# Interface mutations in a minibinder against a DUF3108 domain-containing protein

The target is a DUF3108 domain-containing protein from Burkholderiales, and the binder is a helical minibinder of 92 residues.

Target sequence: MRPLNQVRLLAVVVAGTLLGCEVAQAETVLGFARDASSQRFLYTEVHEFKRGSDGEVQTATTRYYDPQGREMARKSLDYRANRYIPIYKMEMPAQRYSEGISGNGDPVEVFKQDQGKETRKGLARDSGLEAADSGFNHLLLDQLPQLRKGETVSFKLIVAGNTDRFRFRARKVADVQVEQEAGVQLRVEPDSLLRLLVNPIDIVYDAKGTRLLSYVGVSNVIDPSSGQVHKQVSIRYVGPVPSEARWPQRTVATP

Starting binder sequence: PTPEALIARFAEAVGPEHPLYDDRLEMAAIAFRLRRGEPVTDRDRALFARVLGEELSDEEIELNGRELISFIEFVYEGGDSIPDFFARVYRF

Folding the sequences together gives this model.
């Protein structure tokens, strides 16, 4: 009895370890969003990634939880056909809103649903660097060597919510630390007159160019209590879990 | 909706006290002219160069016009406000 249980337990650990040692494993990344000005805690992002044997992300999900642990929004992404332009859907049910890409061939099929009204459009593939949603991170990481040299990288971003694409540019601003991890700070803004209408965002990737460390800019989540997005959030993806953060798998440690 | 209705709604969203209010409305009018197939003029080139701080080709001016129309259409469809435009456009 005891030897069989130890053998079964050891086999489960070994099998799990063998599966965990392959590049095709699930991983969880947490993001913690605060108002950039007041530092009020806003929400937790829970990202689940699945990678292929080549180490690239195949699929991902994100769930967004308010300070009470209630789901505010969710997103699913499929990068298998295109790392920069995933098939994806972002949903905010309390706002009766969703958007995404239902086909990432040529044309790219974009959609949105807002207050029961659906809009769909096919966008012909464009030449040059192009991305959509979180696939934008893969583009910037691939361009990080050029960005480190001080080059400006121009690209186009497909924005499902506007059923169109826009020109953007990225450049290095600084070498920084985020929670004692070395990183490269990039500034991203429209490469057009639209930069006169909206603020840029700042993104930090780790110095090795493997992952996101922080984001400062406009939020992609609407606050249910106000019906408005947070205009300037600071999100960190490294460092200790804040005591304010709540999501279904977390045990609250304080009495 | 007509170009006039789109521009009127855009003008409301920009607000008449904005320091670039007149320039933004003129660029919107230019953008709709270009969509009708009218050519880029020397005055158009001068306006875009002054406001953006760089010389643009006619193709770049046409692209800026198309992007501005897309933004104006978003505002007309009941978009929240100009500061919130990229919250719905630029999502992670």
């Amino acid at each position: 009895m005891r030897p069989l249980n130890q053998v079964r337990l050891l086999a489960v650990v070994v099998a799990g370890t063998l599966l965990g040692c392959e590049v095709a494993q699930a991983e969880t990344v947490l993001g913690f969003a605060r108002d950039a000005s007041s530092q009020r805690f806003l929400y937790t992002e829970v990202h689940e990634f699945k990678r292929g044997s080549d180490g690239e992300v195949q699929t991902a999900t994100t769930r967004y939880y308010d300070p009470q642990g209630r789901e505010m929004a969710r997103k699913s992404l499929d990068y298998r056909a295109n790392r920069y332009i995933p098939i994806y859907k972002m949903e905010m049910p309390a706002q009766r809103y969703s958007e995404g890409i239902s086909g990432n061939g040529d044309p790219v099929e974009v959609f949105k649903q807002d207050q029961g009204k659906e809009t769909r459009k096919g966008l012909a593939r464009d030449s040059g660097l192009e991305a959509a949603d979180s696939g934008f991170n893969h583009l910037l990481l691939d361009q990080l060597p050029q960005l480190r040299k001080g080059e400006t990288v121009s690209f186009k971003l497909i924005v499902a919510g506007n059923t169109d694409r826009f020109r953007f540019r990225a450049r290095k601003v600084a070498d920084v630390q985020v929670e004692q991890e070395a990183g490269v700070q990039l500034r991203v803004e429209p490469d057009s007159l639209l930069r006169l209408l909206v603020n840029p965002i700042d993104i930090v990737y780790d110095a090795k160019g493997t992952r996101l460390l922080s984001y400062v800019g406009v939020s992609n989540v609407i606050d249910p209590s106000s019906g408005q997005v947070h205009k300037q959030v600071s999100i960190r993806y490294v460092g200790p879990v804040p005591s304010e953060a709540r999501w279904p798998q977390r045990t609250v440690a304080t009495p | 909706p007509t170009p006039e209705a789109l521009i009127a709604r855009f003008a409301e969203a920009v607000g008449p006290e904005h320091p670039l209010y007149d320039d933004r409305l003129e660029m919107a009018a230019i953008a709709f002219r270009l969509r009708r197939g009218e050519p880029v003029t020397d005055r158009d080139r001068a306006l875009f160069a002054r406001v953006l701080g760089e010389e643009l080709s006619d193709e770049e001016i046409e692209l800026n016009g198309r992007e501005l129309i897309s933004f104006i259409e978003f505002v007309y469809e009941g978009g929240d406000s100009i500061p919130d435009f990229f919250a719905r456009v630029y999502r992670f």

The site includes a helical stretch of the target bearing L193, L194, R195, L196 and L197, together with a strand bearing D164, F166 and R167. Binder helices 2 and 3 meet the helical stretch, helix 4 spans both elements, and helix 5 and the tail extend toward target F136, F168 and V229.

All structures and changes in binding described here come from computation, not experiment. Each design is compared with the reference, the best design up to that point, which is initially the starting binder. All mutations are in the binder.

## 1. E54→D and N64→Y

Together, E54→D and N64→Y are expected to weaken binding. In the reference, binder loop residue E54 forms a salt bridge with target R195. Binder N64, in helix 4, rests against target S192 and L193 and hydrogen-bonds to the L193 backbone.

The variant cannot be placed reliably on the target, so its contacts are unknown. Aspartate may be too short to reach R195, or tyrosine too bulky for its position, but the two effects cannot be separated. Neither mutation is kept.

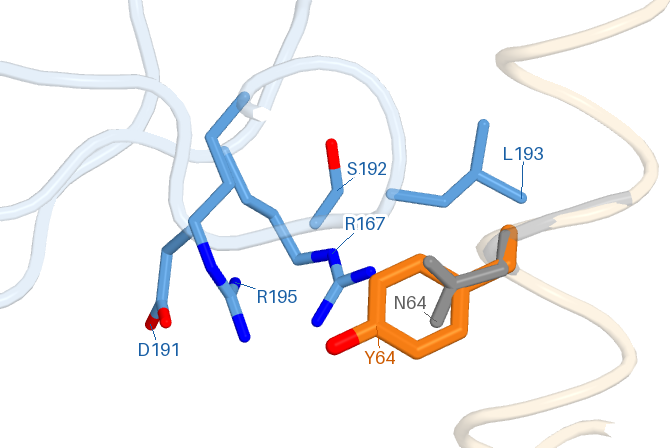
N64→Y, with the variant superposed on the reference pose, showing the old side chain in gray, the new one in orange and target R167, S192, L193 and R195 in blue. Each close-up shows one of several predicted models, with close polar atoms joined by dashes; the text follows the consensus of the predictions, so the two can differ.

## 2. N64→D

N64→D likely makes the binder far tighter than the reference, according to the prediction. Aspartate preserves the contacts with target S192 and L193, including the backbone hydrogen bond, and adds a salt bridge to target R167. Elsewhere, binder F10 comes into contact with target L197.

A negative charge introduced beside an arginine, with almost no change in shape, plausibly accounts for the gain in this background. The design becomes the reference.

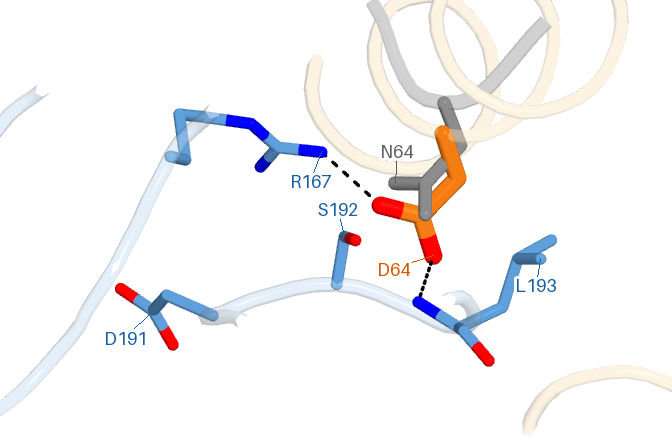
N64→D beside target R167, D191, S192 and L193.

## 3. E67→S

Consider E67→S, in helix 4. It is predicted to hurt binding severely. The glutamate forms a salt bridge with target R167, hydrogen-bonds to the R167 backbone and to target S192, and lies against target F166 and L194.

Serine retains only the F166 and L194 contacts, presumably because it lacks the reach and charge for the polar network. Binder S70 also loses its hydrogen bond to target D164, and a new contact between binder M27 and target L193 does not appear to compensate. E67 is retained.

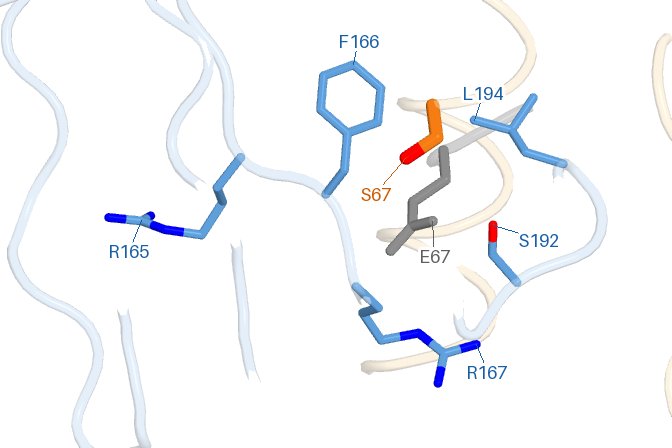
E67→S with target F166, R167, S192 and L194.

## 4. F10→V

F10→V, within the binding region of helix 1, strongly disfavors binding in the model. The phenylalanine ring touches target L197 in the reference, whereas the variant yields no dependable bound arrangement. Valine is also hydrophobic but much shorter, so it may fail to reach L197 or leave a gap among the binder's own helices. F10 stays.

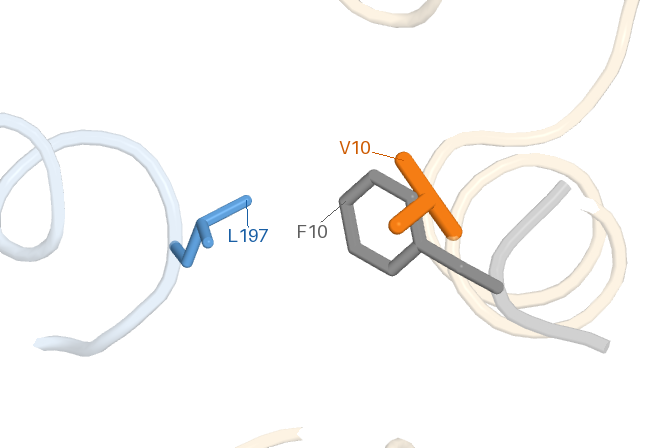
F10→V near target L197, with the variant superposed on the reference pose.

## 5. L63→K

L63→K is expected to weaken binding greatly. In helix 4 of the reference, the leucine lies against target R167. The position of the lysine variant on the target is uncertain, so any explanation is tentative. A positive charge here could repel R167 and compete with it for binder D64 and E67. The reference is unchanged.

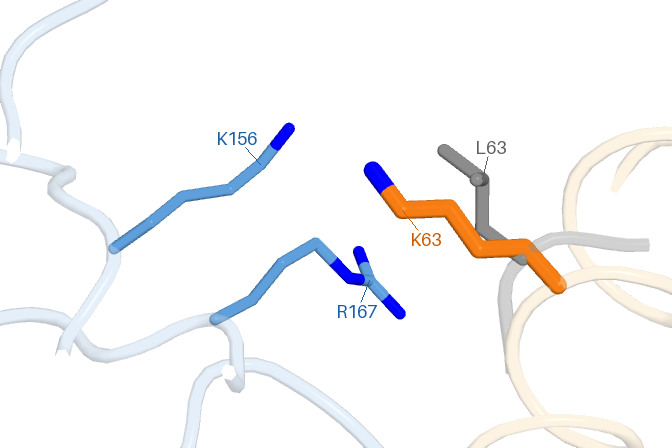
L63→K with target K156 and R167.

## 6. L52→D

Relative to the reference, L52→D likely gives a looser binder, as modelled. The leucine, in helix 3, makes nonpolar contact with target L193 and L196. Aspartate gives up both and forms a salt bridge with target R195, while binder E54 loses its own bridge to that arginine.

The design thus seems to sacrifice hydrophobic contact merely to exchange one ion pair for another. L52 is retained.

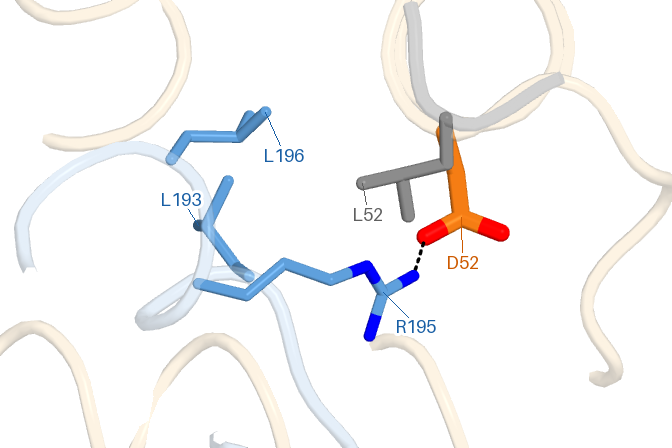
L52→D beside target L193, R195 and L196.

## 7. D64→E

Turning to D64→E, the prediction is a large loss of binding. Glutamate makes the same kinds of contact as aspartate: it pairs with target R167, touches target S192 and L193, and hydrogen-bonds to the L193 backbone. However, the binder shifts on the target, and binder E67 loses contact with target L194.

The local contacts alone do not explain the loss. The extra methylene may be accommodated only by displacing the binder. D64 remains in the reference.

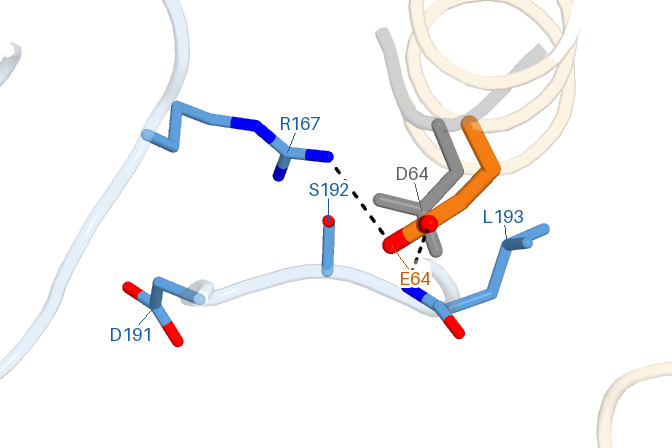
D64→E with target R167, D191, S192 and L193.

## 8. F48→N

F48→N, on the binding face of helix 3, has a roughly neutral influence on predicted binding. Phenylalanine sits against target L193, which asparagine only grazes. The ring may be dispensable because binder L52, D64 and L68 also contact that leucine. With no clear advantage, the mutation is not carried forward.

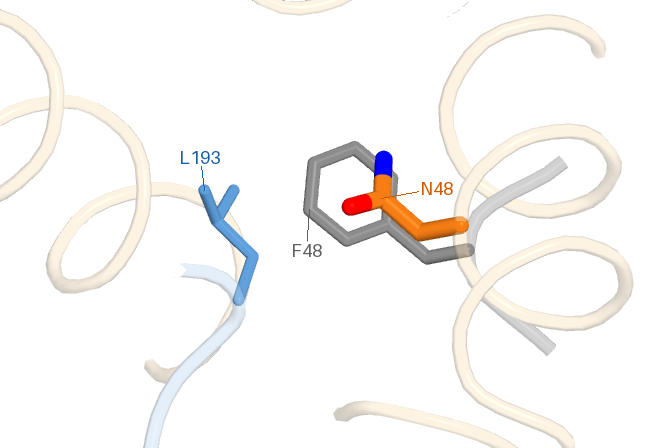
F48→N next to target L193.

## 9. F86→L

F86→L is expected to leave binding about as it is. In helix 5, the phenylalanine contacts target V198, N199 and V218. Leucine loses N199 but still reaches both valines, which suggests that an aliphatic side chain can serve this nonpolar patch about as well as a ring. The reference keeps F86.

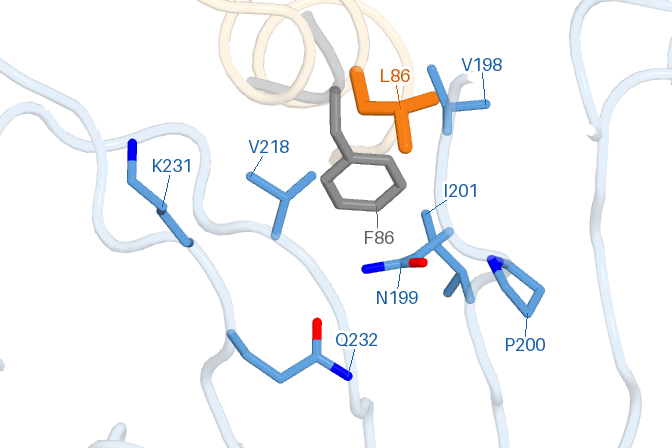
F86→L among target V198, N199, I201 and V218.

## 10. L68→F

L68→F likely makes the binder looser than the reference, by the computed comparison. The leucine, in helix 4, contacts target L193. Phenylalanine keeps that contact and also reaches target L197, but neighboring binder E67 loses contact with target L194.

The larger ring may disturb the seating of helix 4 at a cost greater than the value of the added contact. L68 stays.

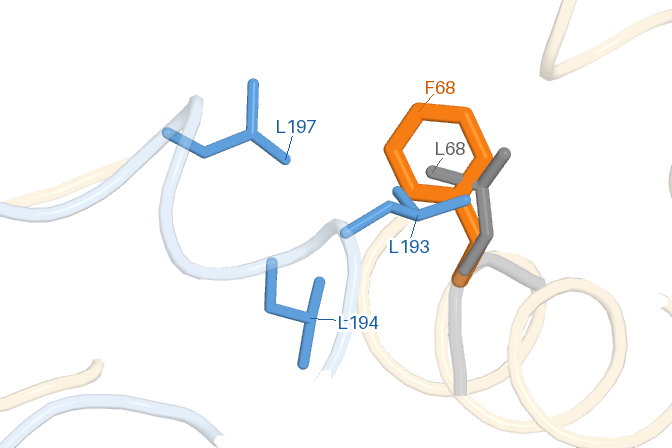
L68→F with target L193, L194 and L197.

## 11. R88→Q

Consider R88→Q, in helix 5. It makes little difference to predicted binding. The arginine has no persistent target contact in the reference, and glutamine only brushes target V159, G161 and N162. Little appears to be lost or gained, and the mutation is not kept.

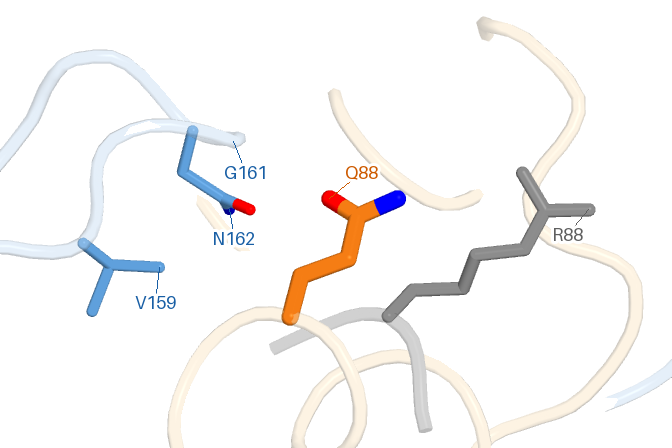
R88→Q near target V159, G161 and N162, with the reference binder superposed on the new pose.

## 12. R24→L

R24→L, within the binding region of helix 2, is predicted to favor binding strongly. The arginine hydrogen-bonds to the backbone of target L196 and lies against target L197. Leucine forfeits the hydrogen bond but nestles against both residues, and binder L20 gains a contact with L196.

A nonpolar side chain probably suits these leucines better because it covers them without drawing a charged group out of water. This design, which also carries D64, becomes the reference.

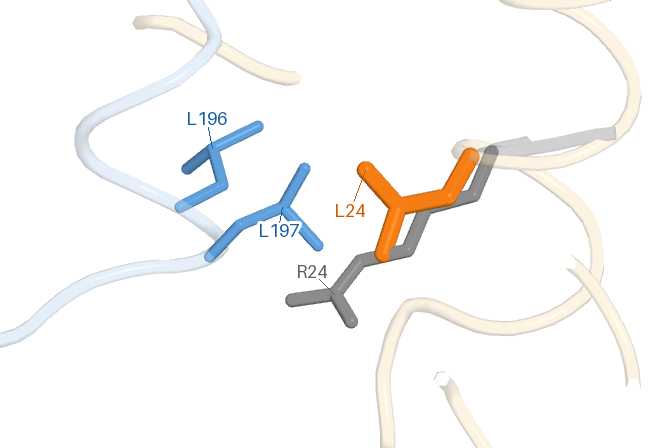
R24→L beside target L196 and L197.

## 13. F71→L and D80→Y

F71→L and D80→Y together are expected to improve binding. At position 71 in helix 4, leucine contacts target L194 and L197, as phenylalanine does. At loop position 80, aspartate has no lasting target partner, whereas tyrosine hydrogen-bonds to target D114.

Elsewhere, binder H18 gains a hydrogen bond to the backbone of target L196, binder V51 meets that same leucine, and binder F86 meets target L194. Binder E67 loses its close packing with target R167. The benefit could reflect a better fit around the leucines, the new tyrosine bond, or both, and neither mutation can be credited alone. Both enter the reference.

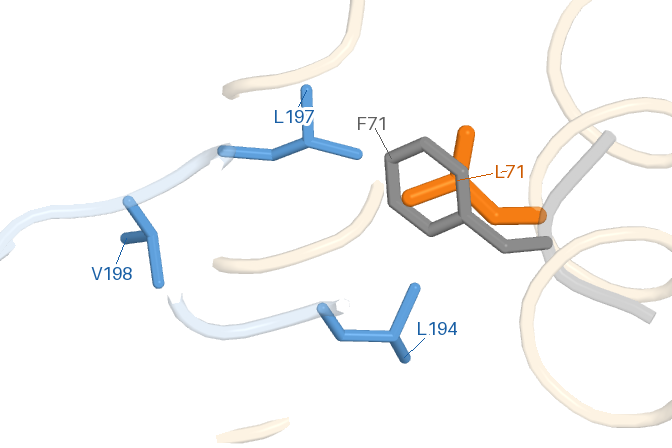
F71→L with target L194, L197 and V198.

## 14. D64→N

D64→N likely leaves the binder neither tighter nor looser than the reference, as predicted. Asparagine keeps the contacts with target S192 and L193 and the backbone hydrogen bond. The salt bridge to target R167 disappears, as does the contact between binder V51 and target L196.

This mutation reverses that of design 2, yet no matching loss follows. The charge at position 64 may matter less once L24, L71 and Y80 are present, although the contacts do not show why. D64 is retained.

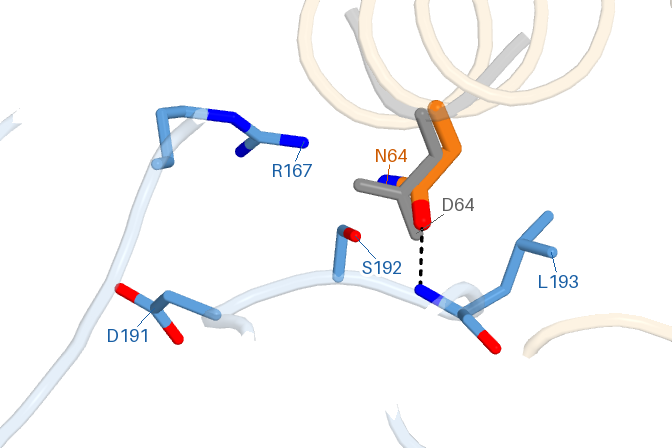
D64→N beside target R167, D191, S192 and L193.

## The resulting binder and the target's preferences

Design 13 is the best overall. It carries R24→L, N64→D, F71→L and D80→Y, is predicted to bind far better than the starting binder, and has a confidently modelled interface.

Final binder sequence: PTPEALIARFAEAVGPEHPLYDDLLEMAAIAFRLRRGEPVTDRDRALFARVLGEELSDEEIELDGRELISLIEFVYEGGYSIPDFFARVYRF

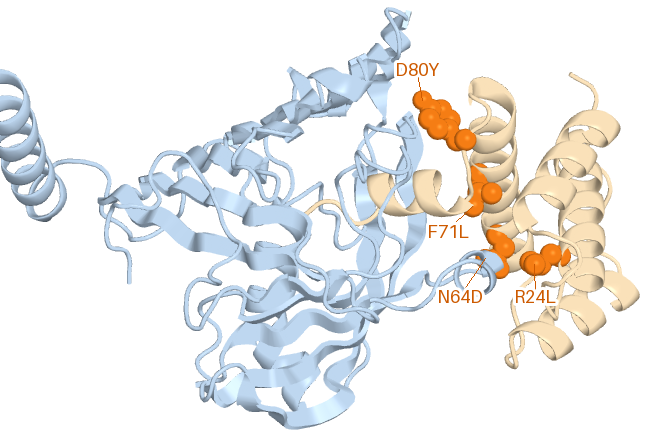
The whole final complex, with the target in pale blue, the binder in pale orange and the side chains that differ from the start as orange spheres.

The predictions favor well-fitted hydrophobic cover for target L193, L194, L196 and L197. On the binder, this means phenylalanine at 10 and leucine at 24, 52 and 68. Binder L71 and Y80 are favored as a pair. Positions 48, 86 and 88 are more permissive, accepting asparagine, leucine and glutamine, respectively.

Around target R167 and S192, the predictions favor glutamate at binder position 67, leucine at 63 and a short polar side chain at 64. Aspartate is much preferred at 64 in the starting background, while asparagine serves about equally in the final one.

The changes to avoid, on these predictions, are shortening binder F10 or E67, enlarging D64 or L68, placing a positive charge at 63, and putting charged side chains against the target's leucines at binder positions 24 or 52.